Designing a minibinder against glutamine synthetase

The target is glutamine synthetase, the enzyme that makes glutamine from glutamate and ammonia. The sequence used here may cover just one domain.

Target: MNLHPKPKTGDWNGSGMHTNFSNEEMRSSGSKELFSSLCDKLGAVHEEGIASYGSDNDMRLTGLHETQKITEFSYGVSDRGASIRIPVYTVEHDWNGYLEDRRPASNADPYKIIAHIVGTLTK

Starting binder, 89 residues: DEEDFLADLVKRVKKLAKKGKIRRILVLFPEAEDDDDDEDEDEEEERRVRRFLEENKDDPDALIIFMNLPSKFFKSVNRRVIVFVEREQ

In silico complex, binder last:
Amino acid sequence: MNLHPKPKTGDWNGSGMHTNFSNEEMRSSGSKELFSSLCDKLGAVHEEGIASYGSDNDMRLTGLHETQKITEFSYGVSDRGASIRIPVYTVEHDWNGYLEDRRPASNADPYKIIAHIVGTLTK
Amino acid sequence: DEEDFLADLVKRVKKLAKKGKIRRILVLFPEAEDDDDDEDEDEEEERRVRRFLEENKDDPDALIIFMNLPSKFFKSVNRRVIVFVEREQ
């Protein structure tokens, strides 16, 4: 009795678990240079991040529907098509704010997401 | 169940904080809110993150992580704020 209604087009593309994060330095001593450096660190370990961020994520991260291709890494202010979005909030508060990692899938283990972010921020 | 999941997550995240020399890691699973706006999920999520940053601005030492976990991790409509605290050296 497991009828399997086909998901509508786009259901697969919208199932992300966007993860916002901010540490003390980002909130109190932020700068455009700090945030660019953090994004560069995340990009340098992009493959490790993708491995932590859930299965079948290549079906979601296609470069379409406000995603970046799974094999690419990008970031930008208010860029919902990037791997990392720098929120307008962060820029408006003189670069004291947070980042949004748009790569994690909704099927990811939340611990693995947390561990990847902590590991990246503390290396 | 949900309590076992959260207890295990807290234990593992505390270990991460010690390894990374981070005094606190605050992981937030926002409560779903009834919002009458017809805005999309990204705008609602952004409002929740902004509200949380404002509410927790007095804890400058924390790494704050905000994620909206799927309901399969929680059996109630109220998602919980998880605060991880380390002893000071």

The site includes a target strand around N20 and S22, a helix running from P110 to T122, and a patch bearing R80, R85, Y89 and Y98. The binder meets it with two helices, two strands and their loops. All structures and outcomes here are computed, not measured, so they may be mistaken. Each step makes substitutions in the baseline, the best binder so far, and is compared with it.

Step 1. What does F5L+I25K do? Prediction: affinity falls sharply. F5, in the binder's first helix, rests on target P110, while I25, in its first strand, grazes target V118. The variant has no reliable pose, so the contacts cannot tell us which substitution is responsible.

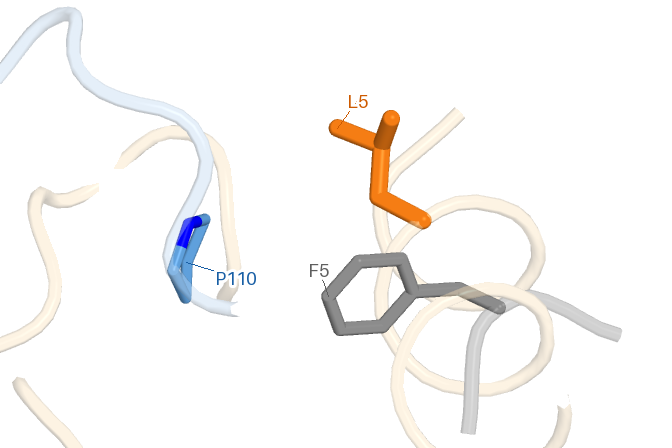
F5L beside target P110, with the old side chain gray, the new one orange and target residues blue. Only one of the repeated predictions is pictured each time, with dashes for its possible hydrogen bonds; the discussion ignores those that don't recur across predictions.

Step 2. How does E46L fare, in the second helix? Prediction: binding is about the same. A salt bridge to target R85 gives way to nonpolar contact with target Y89, perhaps an even trade.

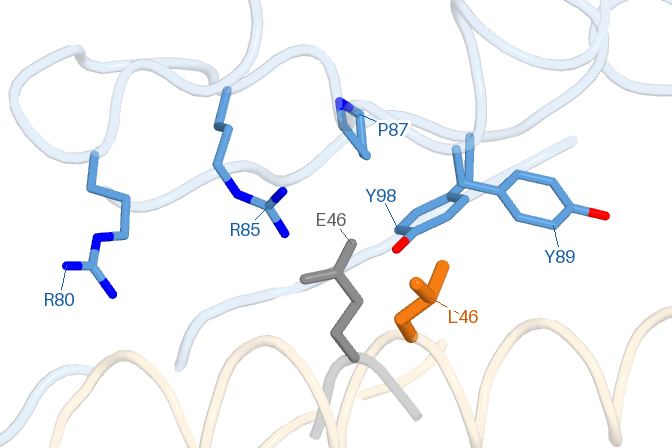
E46L with target R80, R85, Y89 and Y98.

Step 3. What about A62L+I64Q? Prediction: the pair is harmful. Loop position 62 keeps its backbone hydrogen bond to target R27. In the second strand, Q64 still pairs with target S22 and adds a hydrogen bond to R27, but binder L63 loses target L121. An extra hydrogen bond need not improve a design.

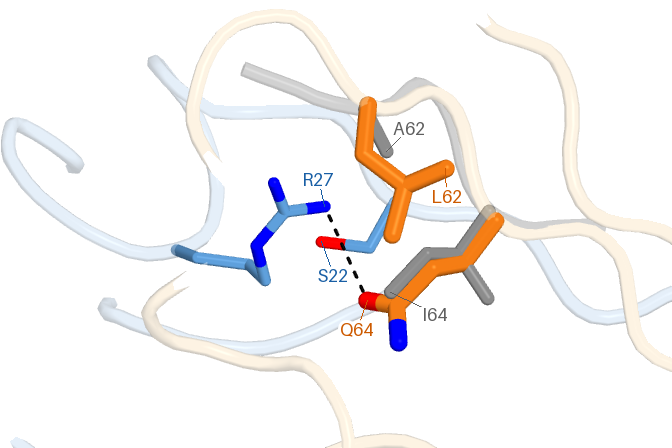
A62L+I64Q with target S22 and R27.

Step 4. What follows from L63S+I65L, in the second strand? Prediction: affinity hardly moves. Position 63 lets go of target N23 and L121, and position 65 of target I114. The pose shifts and binder I25 settles against target V118, which may compensate.

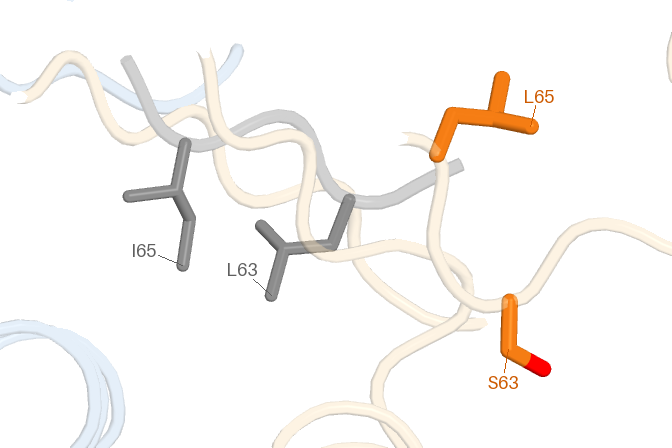
L63S+I65L, with the old binder overlaid on the new pose.

Step 5. How does E46N compare? Prediction: it is harmless but brings no gain. The neutral amide hydrogen-bonds to target Y98 in place of the bridge to target R85, so that bridge again looks replaceable.

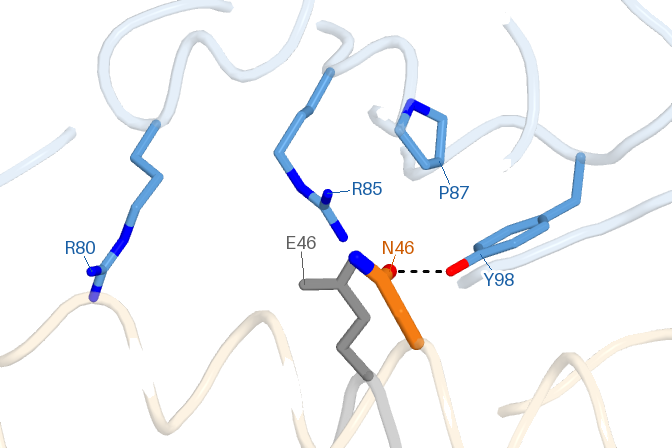
E46N with target R80, R85 and Y98.

Step 6. What does I64L do? Prediction: affinity rises, and this becomes the baseline. Like isoleucine, leucine pairs its backbone with target S22 and lies against target R27. Branching farther from the backbone may suit the arginine's nonpolar stem, though the contacts show no clear reason for the gain.

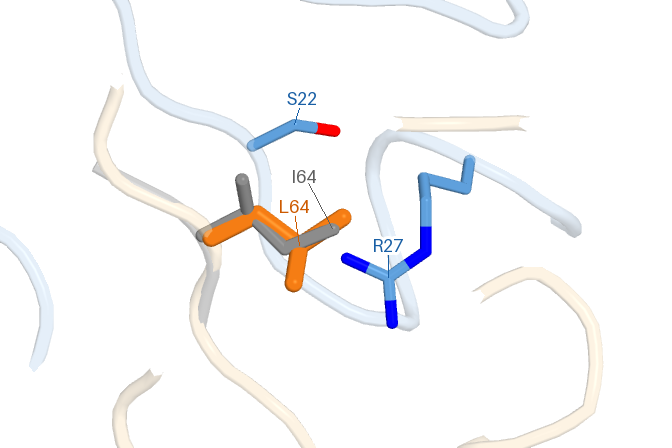
I64L with target S22 and R27.

Step 7. What happens with S71R? Prediction: binding is essentially unchanged. Neither side chain at this loop position holds on to the target, so the added charge has no steady partner there.

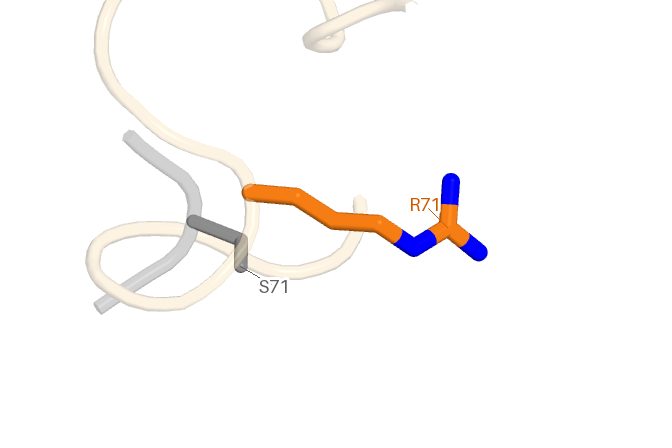
S71R, with no target residue close enough to show.

Step 8. How does A62L+F66T fare? Prediction: binding is much weaker. Position 62 keeps its backbone bond to target R27, and T66, in the second strand, keeps its pairing with target N20 while adding a hydrogen bond to it. However, binder L64 comes away from R27. Crowding by L62 or loss of the aromatic ring could each contribute.

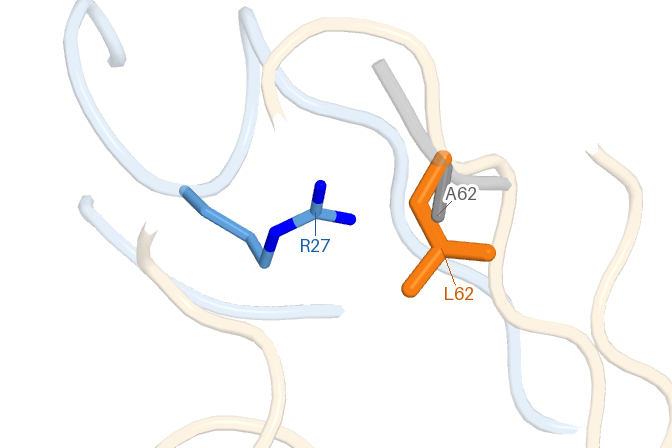
A62L with target R27.

Step 9. What about L9H+E39R? Prediction: the pair is expected to hurt. In the first helix, H9 retains leucine's contact with target Y111 and reaches target K112; loop position 39 has no steady contact either way. The pose shifts, and binder L16 leaves target I114 and V118. Histidine may be too polar for this face.

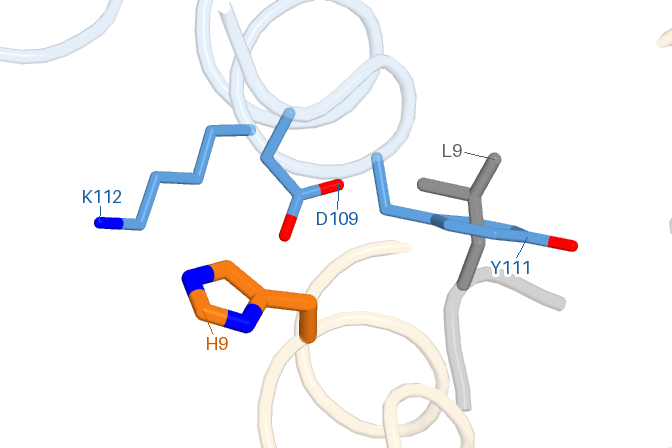
L9H with target D109, Y111 and K112, the old binder overlaid on the new pose.

Step 10. What does D37F do? Prediction: affinity stays level. The aspartate sits in an acidic loop without a steady target partner, and the ring only brushes target K6, probably burying little surface.

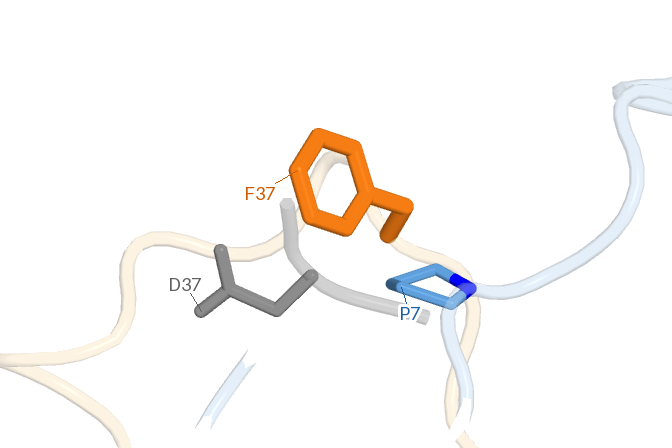
D37F near target P7, with the old binder overlaid on the new pose.

Step 11. How does E39R+S71D compare? Prediction: the pair is harmless, with no benefit. Neither loop position engages the target before or after. Since E39R is tolerated here, L9H is the likelier cause of the loss in step 9.

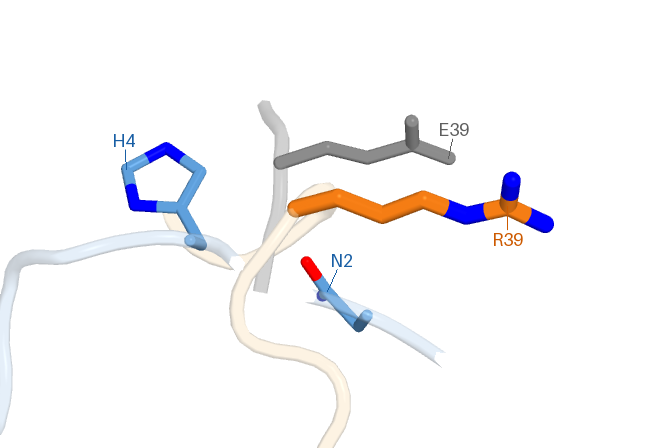
E39R near target N2 and H4.

Step 12. What follows from V49I+L69P? Prediction: there is little change. In the second helix, I49 covers target N20 and Y98 as valine does. Loop residue P69 gives up target P110 and only skims target M17, while binder L53 and M67 pick up contacts that may offset this.

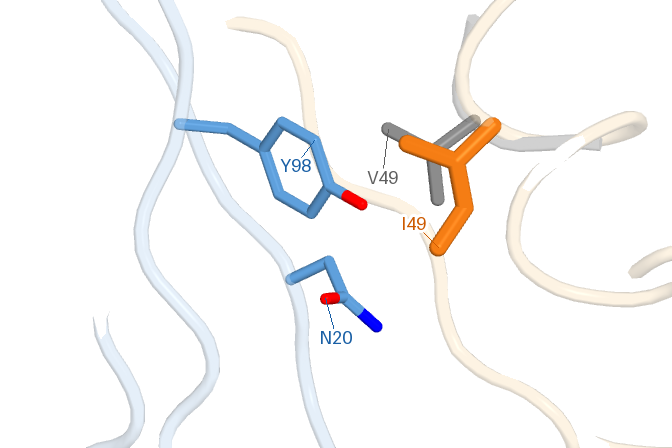
V49I with target N20 and Y98.

Step 13. What happens with F5W? Prediction: binding is much as before. The larger ring makes only glancing contact with target P110, where phenylalanine sits snugly, so extra aromatic bulk seems to buy nothing.

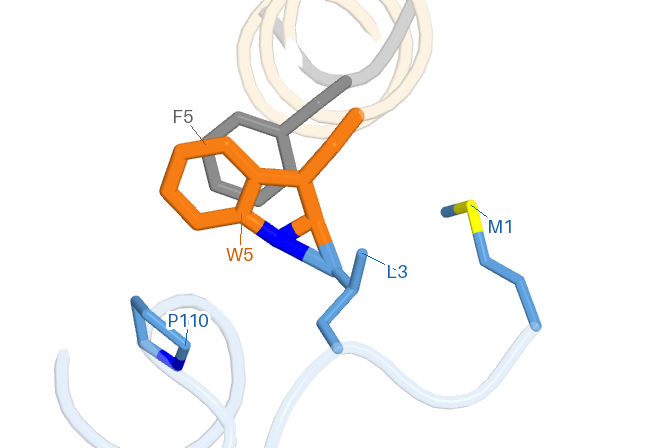
F5W with target M1, L3 and P110.

Step 14. How does R50Q fare, in the second helix? Prediction: the calculation has no preference. Glutamine keeps arginine's contact with target Y89 and also reaches target Y98. A positive charge appears unnecessary beside these tyrosines.

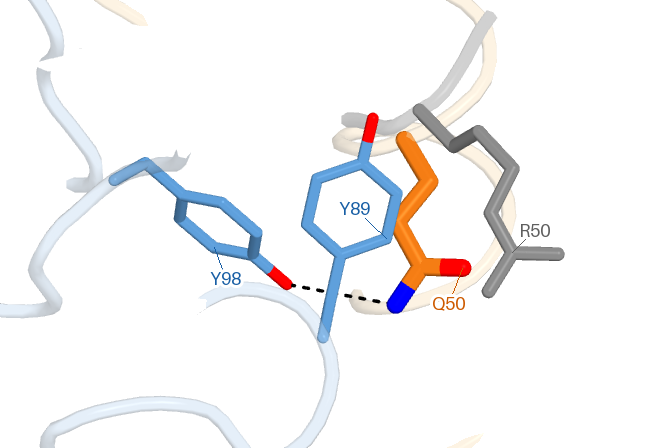
R50Q with target Y89 and Y98.

Step 15. What does D38E+M67I do? Prediction: the pair is favored by the calculation and joins I64L in the baseline. Loop position 38 stays clear of the target. In the second strand, I67 keeps target M17 and I114 but drops P110 and I113, while binder F29 gains target P110. Isoleucine's preference for strands may steady the interface, although neither substitution is tested alone.

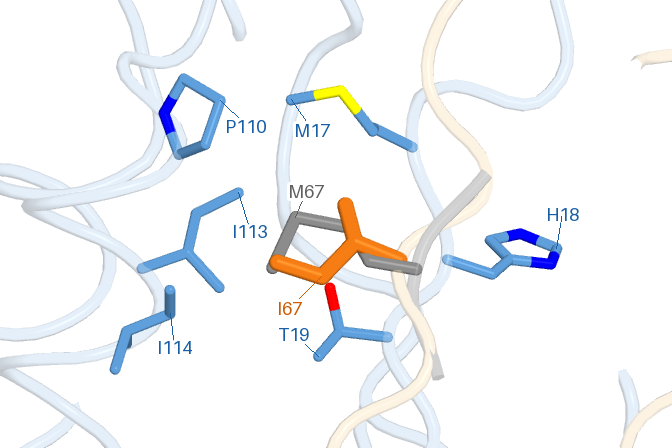
M67I with target M17, T19, P110, I113 and I114.

Step 16. What about L9F+E46K? Prediction: affinity falls. F9 extends from target Y111 to P110 and I114, while binder V13 loses I114. K46 puts a positive charge beside target R85, where glutamate forms a salt bridge. Repulsion is a plausible cause, but the bulkier ring may also cost something.

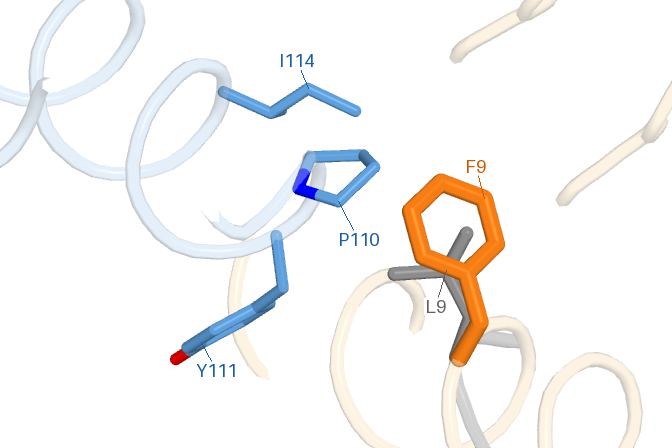
L9F with target P110, Y111 and I114.

Step 17. How does D35G compare? Prediction: it neither helps nor hurts. Neither residue makes lasting contact with the target, and the acidic loop seems to tolerate the added flexibility.

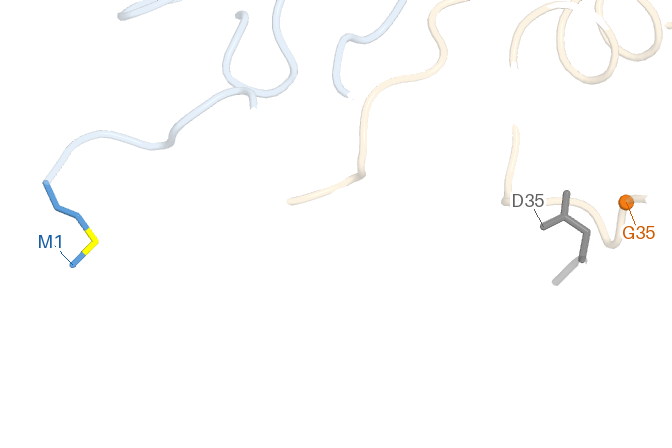
D35G near target M1.

Step 18. What follows from E46D+L69V? Prediction: binding is stronger, and both enter the baseline. The shorter acid keeps the salt bridge to target R85 and adds a hydrogen bond to target Y98. V69 stays on target M17, while binder I67 regains target P110 and I113 and binder F73 reaches P110. Better polar geometry, closer packing or both could explain the gain.

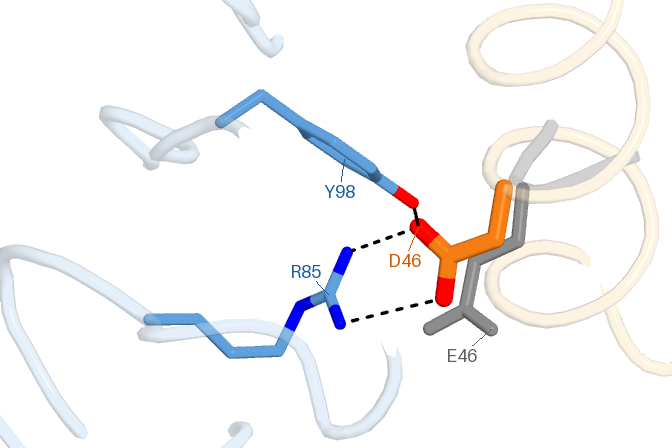
E46D with target R85 and Y98.

Step 19. What does F66N+N68A do? Prediction: the pair is disfavored. Backbone pairing with target N20 and H18 survives, but the ring's packing against N20 disappears, as does the salt bridge from binder D40 to target R80. As in step 8, a loss accompanies removal of F66, though again alongside another substitution.

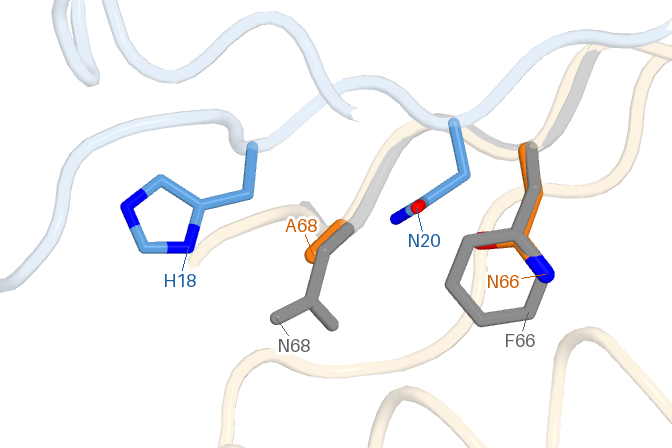
F66N+N68A with target H18 and N20.

The best design comes from step 18 and carries D38E+E46D+I64L+M67I+L69V. Its predicted binding is far stronger than the starting binder's, and its interface is modelled with confidence.

Final binder: DEEDFLADLVKRVKKLAKKGKIRRILVLFPEAEDDDDEEDEDEEEDRRVRRFLEENKDDPDALLIFINVPSKFFKSVNRRVIVFVEREQ

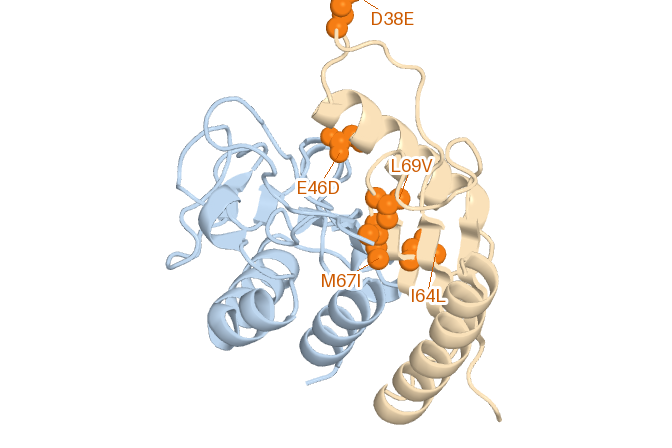
The final complex, with the target pale blue, the binder pale orange and side chains changed from the start as orange spheres.

What does this target want? The predictions favor a binder strand whose backbone at 64, 66 and 68 pairs with target S22, N20 and H18. They prefer leucine at 64, against target R27, the only substitution that helps when tested alone. Compact nonpolar residues at binder 67 and 69, over target M17, each belong to a favored pair. The target helix bearing P110, Y111 and I114 is covered by nonpolar binder residues, including F5, L9, V13 and L16.

At the polar patch, the favored design has aspartate at 46, reaching target R85 and Y98, though neutral residues are tolerated there. Binder D40 and D42 form salt bridges with target R80. Binder loop positions 35, 37, 39 and 71 offer little in these steps.

The predictions argue against histidine at binder position 9, lysine at 46, leucine at 62 and small polar replacements for F66, and against F5L+I25K. Each of these warnings rests on paired substitutions, so the individual blame remains uncertain.